The target was a DUF971 domain-containing protein from Verrucomicrobiaceae.

Target sequence: MIHAPCMASAFAQATVIGNELAIAFADGEELYLPLPMLRRACPCASCQGEPDALGRVVKPVVELGPRAFDLVKIDPIGGYALQFGWGDGHATGLYSFDYLRQLSLLGE

Starting nanobody, numbered sequentially along the chain: QLQLVESGGGLVQAGGSLRLSCTASGSANVMGWFRQGPGKEREFVAYIFEIDGYTYYADSVKGRFTISRDNAKNTLYLQMNSLKSEDTAVYYCAAVTPYYDAYVVWGKGTRVTVSS

Computed backbone of the complex, before any changes:
């Protein structure tokens, strides 16, 4: 069985334009996500908590200062995600491209 | 799997008010309201972030609608004031979470009809 490589939806590039992140894929798909939305939706456990054994999530208390919304680094991870570094030093979030696509539906 | 149940829809006179509720079976990092009017595509209304409570509104509802969340009850609200006939739609609760198999979950909707 021949495994198809991840080609048509492969990540191509990400660029900050104004207050938004523009993400392009090899198949021509483009996402536009406001930087404050990305930071507020950071999926890491320090920001959103983790599900317990009953599937419930206890949310931590998080303070977002002015620099929390400055995107200073973008690292592609394994072809399936981006890791962001923020101006307040926060860098623990791993945003899968599927997650980013779902966020873009809310940000219209 | 996260479950969402909306309530509070109904018939209301133009200029009136109505409050929608959406109870979630667990937490989500973003929750919001969308609506689909007769013959129209589903459109964004408002959303709220769990992390800091920040809110966004569609321009068409800004100043008239207020989204809020009771974190202890996992319940999302939409207070709709100064209702207009163009607000007639099925209103859907939606939630986004990075933790479950489905990142976006939709409620079944609740109908709001604004009569002139």
């Amino acid at each position: 069985m021949i495994h198809a490589p991840c080609m048509a939806s492969a990540f191509a590039q990400a660029t900050v334009i104004g207050n938004e992140l523009a993400i392009a894929f090899a198949d021509g798909e483009e996402l536009y996500l406001p930087l404050p939305m990305l930071r507020r939706a950071c999926p890491c456990a320090s920001c959103q908590g983790e599900p317990d054994a009953l599937g419930r999530v206890v949310k931590p208390v998080v303070e977002l200062g002015p620099r929390a919304f400055d995107l200073v680094k973008i690292d592609p991870i394994g072809g399936y995600a981006l890791q962001f570094g923020w101006g307040d030093g926060h860098a623990t979030g791993l945003y899968s491209f599927d997650y980013l696509r779902q966020l873009s539906l809310l940000g219209e | 799997q996260l479950q969402l149940v909306e309530s509070g829809g109904g018939l209301v006179q133009a200029g009136g008010s109505l409050r929608l509720s959406c109870t979630a079976s667990g937490s989500a990092n973003v929750m919001g309201w969308f609506r689909q009017g007769p013959g129209k595509e589903r459109e964004f209304v408002a959303y709220i972030f769990e992390i800091d409570g920040y809110t966004y509104y569609a321009d068409s509802v800004k100043g008239r609608f207020t989204i809020s969340r009771d974190n202890a009850k996992n319940t999302l609200y939409l207070q709709m004031n100064s209702l207009k006939s163009e607000d007639t739609a099925v209103y859907y609760c939606a939630a986004v979470t990075p933790y479950y198999d489905a990142y976006v979950v939709w409620g079944k909707g609740t109908r709001v009809t604004v009569s002139s």

Every structure and every effect on binding described here was predicted by a model, not measured.

Round 1 combined F49W and P98F. Binder Phe49 had rested against target Met37 and Arg40, and binder Pro98 against target Pro43. Predicted affinity after these mutations was greatly reduced, so the starting design remained the current lead. The variant could not be placed reliably. Both side chains had grown, so crowding at either site was a plausible cause.

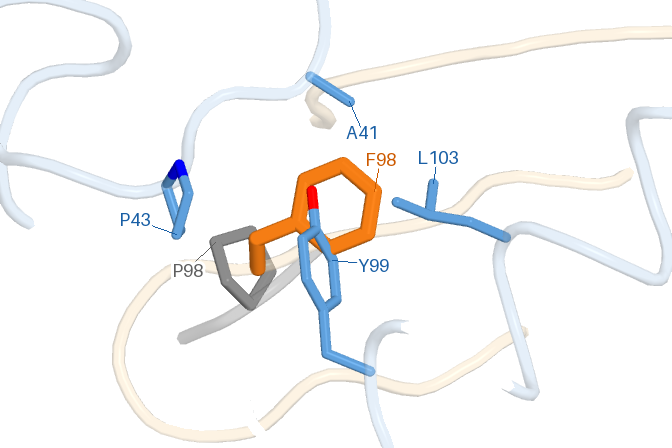
P98F laid onto the earlier pose, with the old side chain gray, the new one orange, and target Ala41, Pro43, Tyr99 and Leu103 blue. Only one of the repeated predictions is pictured each time, with dashes for its possible hydrogen bonds; some don't hold up in repeat predictions, and the text doesn't count them.

Round 2 paired E50R with V96I. Binder Glu50 had touched target Lys59, and binder Val96 target Tyr99 and Leu106. With both in place, the binder outperformed the current lead in the prediction and replaced it. Arg50 lay against target Val57 and hydrogen-bonded to its backbone, while Ile96 additionally reached target Gln102 and Leu103. Isoleucine's extra carbon may have filled this largely hydrophobic helical patch better, though either mutation could have driven the gain.

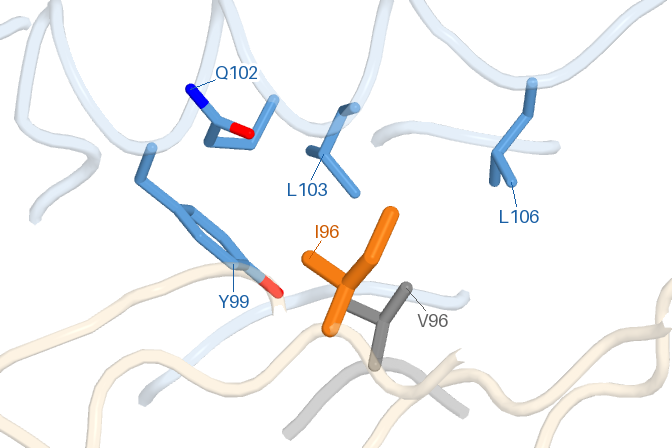
V96I beside target Tyr99, Gln102, Leu103 and Leu106.

Round 3 introduced D101S, A102G and V104T. Of the old residues, only Val104 had a steady partner, target Gln102. Compared with the current lead, this binder showed a gain in predicted affinity, and all three mutations were kept. Ser101 hydrogen-bonded through its backbone to target Ser96, Gly102 skimmed the surface, and Thr104 hydrogen-bonded to target Gln102. Threonine offers valine's shape plus a hydroxyl suited to an amide partner, but its contribution was not isolated.

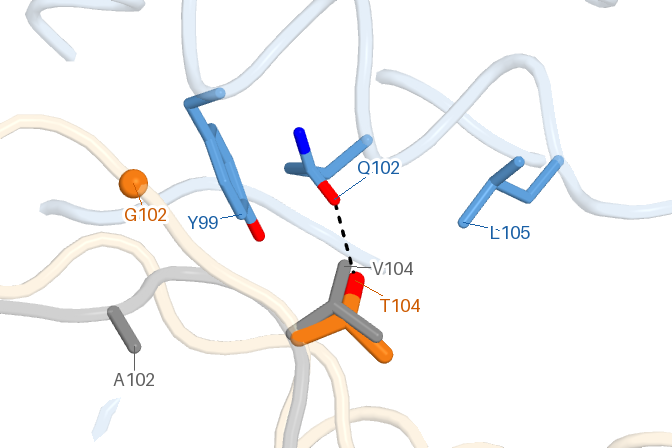
V104T and A102G near target Tyr99, Gln102 and Leu105.

Round 4 tried I96M, where isoleucine had nestled among target Tyr99, Gln102, Leu103 and Leu106. Binding dropped, according to the model. Methionine reached target Leu105 but let go of target Tyr99, suggesting that a long, flexible chain fitted this patch less well than a compact, branched one.

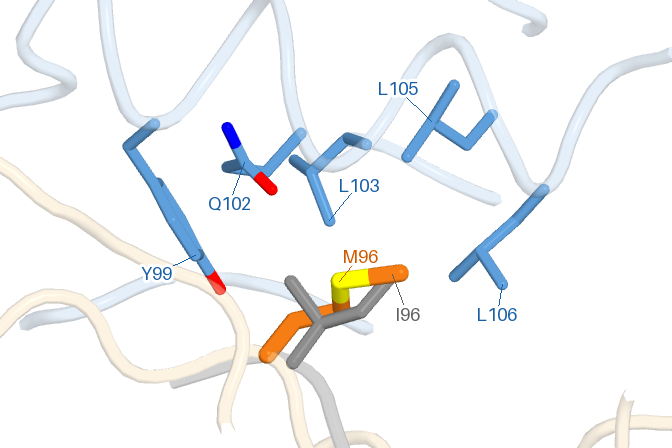
I96M among target Tyr99, Gln102, Leu103, Leu105 and Leu106.

Round 5 made Y99P at the binder's own Tyr99, which had only grazed target Gln48. Relative to the current lead, predicted affinity decreased. The new proline touched target Pro43, while neighbouring binder Pro98 lost that contact. Consecutive prolines restrict a backbone and may have bent the loop unfavourably.

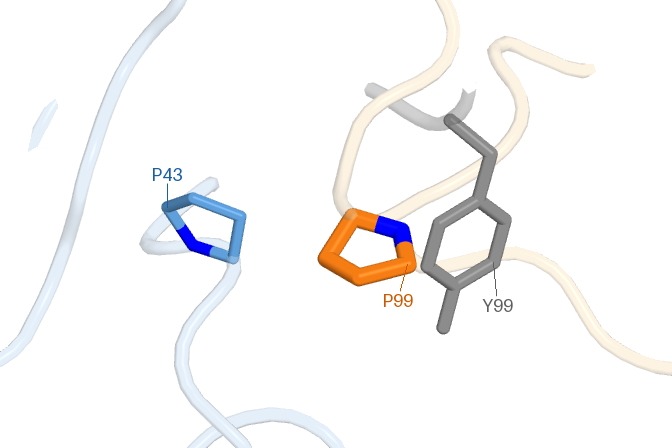
Y99P near target Pro43, with the old binder laid onto the new pose.

Round 6 restored two starting residues through R50E and I96V. Arg50 had hydrogen-bonded to the target backbone at Gln48 and Val57, and Ile96 had occupied the helical patch. Computed affinity afterwards was reduced. Glu50 formed a salt bridge with target Lys59 but lacked those backbone bonds, and Val96 no longer reached target Gln102 or Leu103. The charge pair apparently could not cover these losses, although the two positions again changed together.

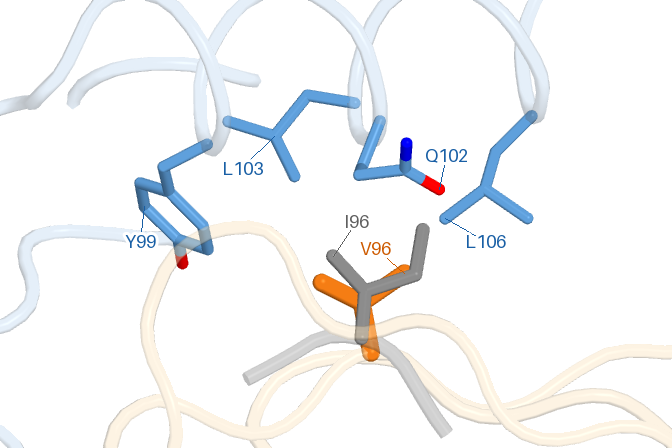
I96V beside target Tyr99, Gln102, Leu103 and Leu106.

Round 7 combined R50G, Y54W and Y99V. Binder Arg50 had held the target backbone, binder Tyr54 had leaned on target Arg40, and binder Tyr99 had brushed target Gln48. With these mutations, the binder was predicted to underperform the current lead. Trp54 still met target Arg40, but Gly50 scarcely reached target Lys59 and Val99 had no steady partner. Losing arginine's hydrogen bonds was one possible cause.

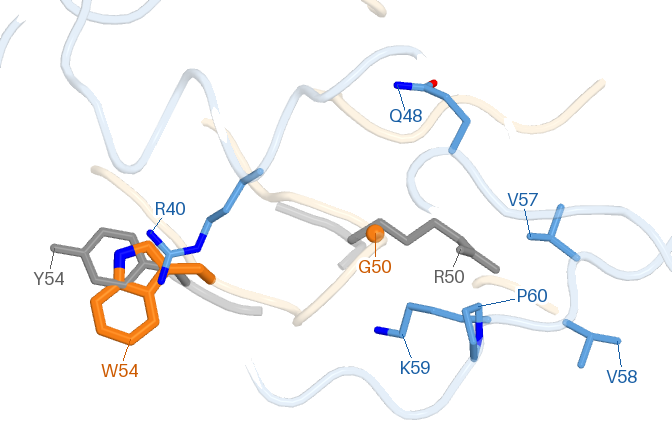
R50G and Y54W with target Arg40, Gln48, Val57 and Lys59.

Round 8 paired Y54A with I96S, changing residues that had touched target Arg40 and the helical patch, respectively. Against the current lead, the variant showed a large loss of predicted affinity. No dependable bound arrangement emerged. Both mutations removed nonpolar surface, which probably left too little to bury against the target.

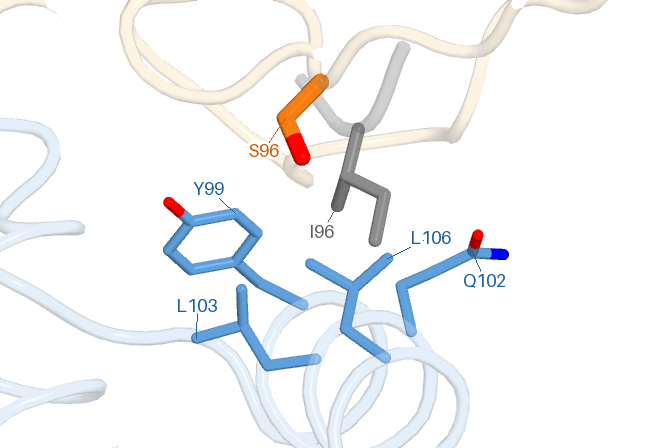
I96S with target Tyr99, Gln102, Leu103 and Leu106.

Round 9 tried G102V, where glycine had lightly brushed target Ser96, Asp98, Tyr99 and Gln102. Modelled binding held about steady, and glycine stayed. Valine found no lasting partner. Binder Ser101 lost its hydrogen bond while binder Tyr103 settled against the target helix, changes that may have cancelled out.

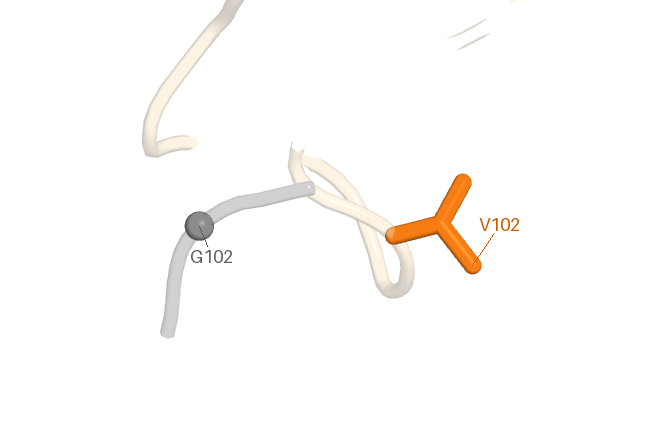
G102V with the old binder laid onto the new pose and no target residue close enough to draw.

Round 10 made Y54F and I96N, again at the residues facing target Arg40 and the helical patch. Predicted affinity decreased sharply from that of the current lead. The model could not settle on a placement. Putting a polar amide among leucines was a likely cost, though the missing tyrosine hydroxyl could also have mattered.

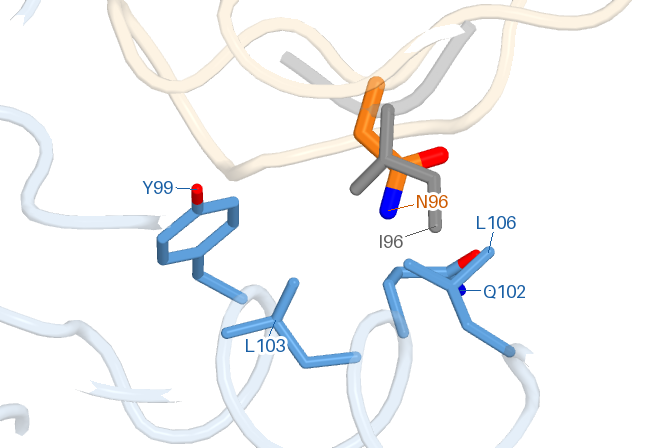
I96N with target Tyr99, Gln102, Leu103 and Leu106.

Round 11 introduced P98L at a proline that by then touched target Pro43, Gln48 and Tyr99. Predicted affinity was essentially unchanged, and proline was retained. Leucine met target Gln48 and Val57, and binder Asn29 gained hydrogen bonds while some packing elsewhere disappeared. This looked like an even trade.

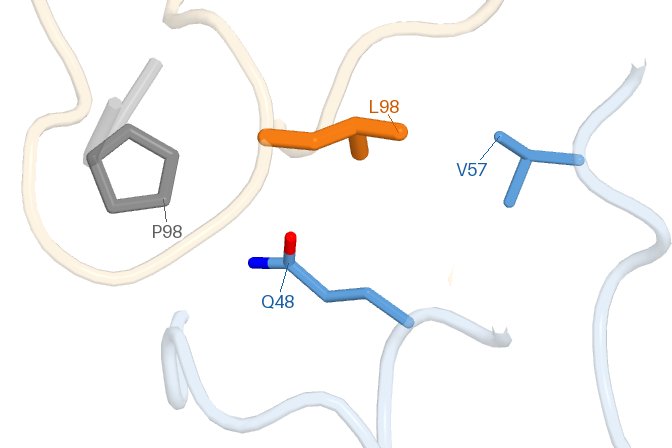
P98L near target Gln48 and Val57, with the old binder laid onto the new pose.

Round 12 made V30S, where valine had rested on target Ala41. With serine in place, the binder outperformed the current lead in the model and was carried forward. Ser30 had no steady contact, but the binder shifted: its Ser27 met target Arg56, its Asn29 hydrogen-bonded to the backbone of target Gln48, and its Phe44 reached target Leu106. The benefit was probably indirect, with the smaller residue letting others seat better.

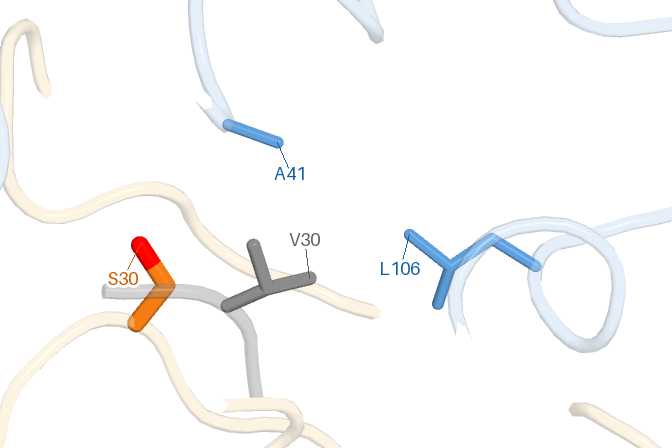
V30S with target Ala41 and Leu106.

Round 13 combined N29T, I51V and Y54Q. Binder Asn29 had hydrogen-bonded to both the backbone and side chain of target Gln48. Binder Ile51 had touched target Arg40, Cys47, Val62 and Leu64, and binder Tyr54 the same arginine. Compared with the current lead, the variant showed a large loss of computed affinity. Thr29 lost the backbone bond, Val51 fell short of target Val62, and Gln54 still touched target Arg40. Binder Ser27 also left target Arg56 and Val57, so several losses may have added up.

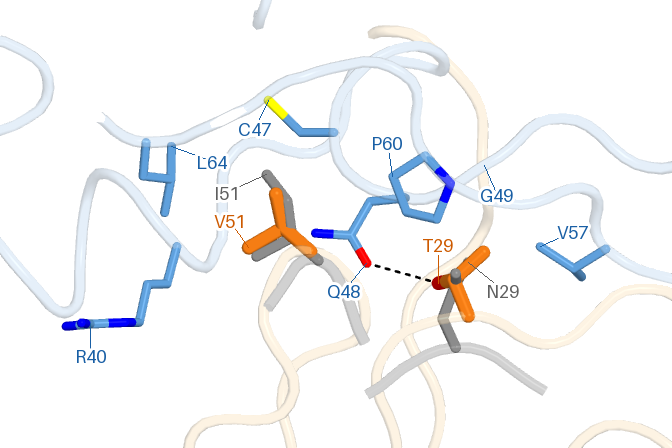
I51V and N29T with target Arg40, Cys47, Gln48 and Leu64.

Round 14 tried Y103E, replacing a ring that had lain against target Asp98, Tyr99 and Gln102. Binding held roughly steady in the model, and the current lead was kept. Glu103 had no stable partner, and binder Ser27 lost its contacts too. The tyrosine's packing apparently contributed less than its extent suggested.

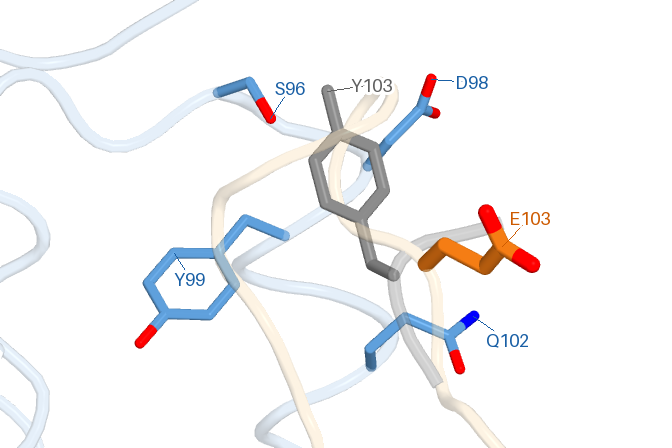
Y103E near target Ser96, Asp98, Tyr99 and Gln102.

Round 15 made T97R at a threonine that had only just reached target Tyr99. Predicted affinity was about maintained relative to the current lead, which stayed. Arginine made the same glancing contact, suggesting that its added length and charge found little to engage.

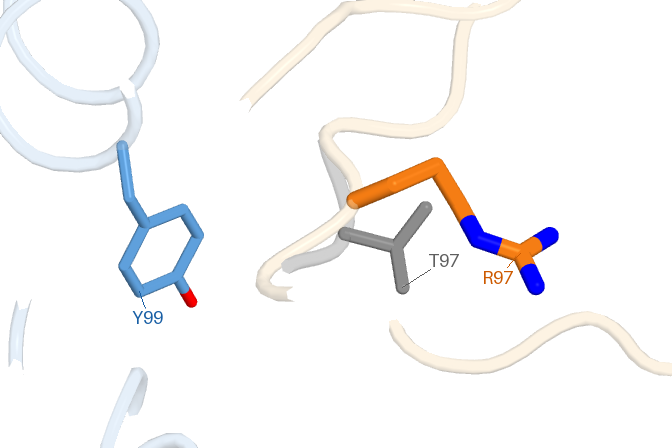
T97R beside target Tyr99.

Round 16 combined S27E, Y54K and Y103K. Binder Ser27 had touched target Arg56 and Val57, binder Tyr54 target Arg40, and binder Tyr103 the target helix around Gln102. Expected affinity after these mutations was greatly reduced. Glu27 merely skimmed target Gly55, Arg56 and Val57, forming no salt bridge, and Lys103 had no steady partner. Lys54 remained against target Arg40, where like charges may have repelled, but no single cause could be separated.

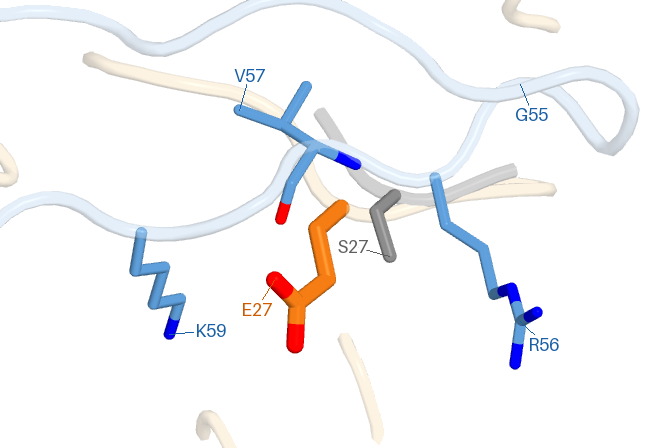
S27E near target Gly55, Arg56, Val57 and Lys59.

Round 17 made S27A alone, at the serine adjoining target Arg56 and Val57. With alanine in place, the binder was predicted to underperform the current lead by a wide margin. Ala27 kept target Val57 but lost target Arg56. A small polar group may have suited this loop, although so modest a contact change did not explain the size of the drop.

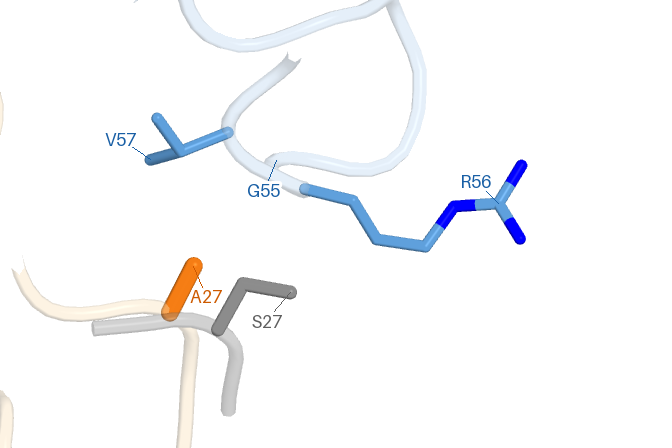
S27A near target Gly55, Arg56 and Val57.

Round 18 introduced F49L, I96V and G102A. Binder Phe49 had covered target Met37, Arg40 and Ala41, binder Ile96 had filled the helical patch, and binder Gly102 had grazed target Gln102. Beside the current lead, this binder showed a large loss of predicted affinity. Its position was too uncertain to assign contacts. Shrinking two hydrophobic side chains may have loosened the fit, and an effect of alanine could not be excluded.

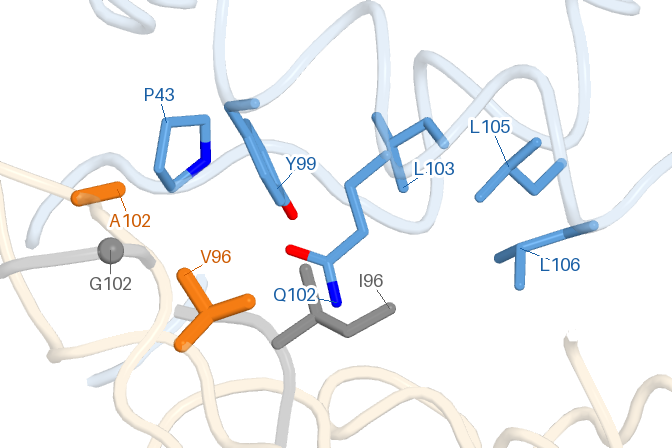
I96V and G102A with target Pro43, Tyr99, Gln102, Leu103, Leu105 and Leu106.

Round 19 tried F49I with I96V, at the ring over target Met37, Arg40 and Ala41 and the isoleucine in the helical patch. Modelled binding dropped steeply, again without a reliable placement. Valine at binder position 96 had allowed a defined pose in earlier designs, which cast suspicion on losing the flat aromatic ring without proving it responsible.

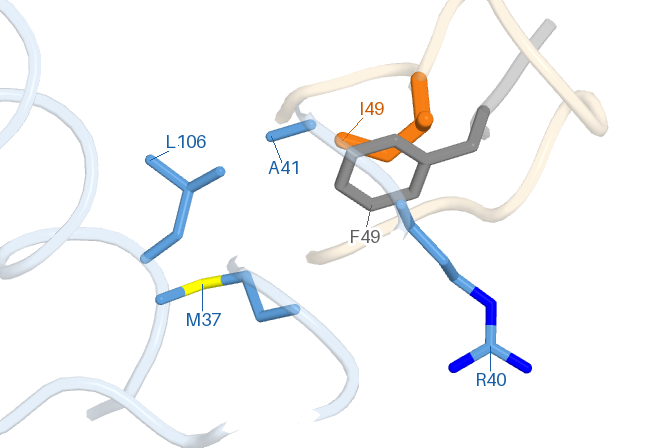
F49I with target Met37, Arg40, Ala41 and Leu106.

The best design was the lead from round 12, carrying V30S, E50R, V96I, D101S, A102G and V104T. It was predicted to bind far better than the starting nanobody, with a confidently modelled interface.

Final sequence: QLQLVESGGGLVQAGGSLRLSCTASGSANSMGWFRQGPGKEREFVAYIFRIDGYTYYADSVKGRFTISRDNAKNTLYLQMNSLKSEDTAVYYCAAITPYYSGYTVWGKGTRVTVSS

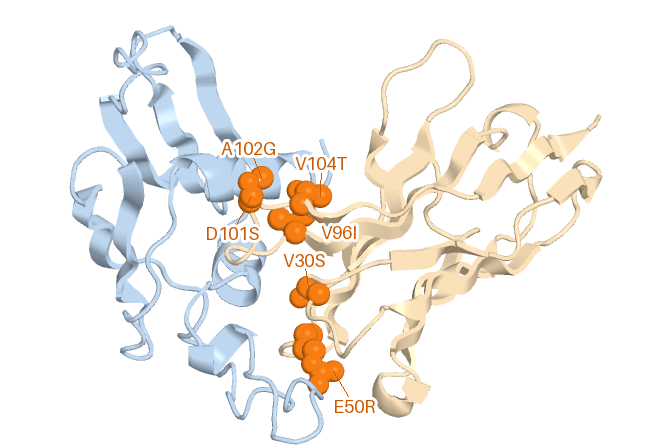
The final complex, with the target pale blue, the binder pale orange and side chains that differ from the start as orange spheres.

Overall, the predictions favoured a branched hydrophobic side chain, isoleucine, at binder position 96 against target Tyr99, Gln102, Leu103 and Leu106. Around target Arg40, they favoured keeping the binder's aromatic Phe49 and Tyr54 and aliphatic Ile51, although these were only changed alongside other residues. Binder Asp52 formed a salt bridge to that arginine and was never varied.

Along the target's Gln48, Arg56 and Val57, the preferred binder residues were polar: Ser27 for close contact, and Asn29 and Arg50 for hydrogen bonds to the target backbone. A small serine at binder position 30 appeared to help that edge seat, and binder Ser101, Gly102 and Thr104 were favoured as a group. Binder positions 97, 98, 102 and 103 each tolerated a substitution without benefit.

The predictions argued against methionine at binder position 96, alanine at 27 and proline at 99. They also disfavoured combinations that made position 96 smaller or polar, removed Arg50, or replaced the rings at 49 and 54.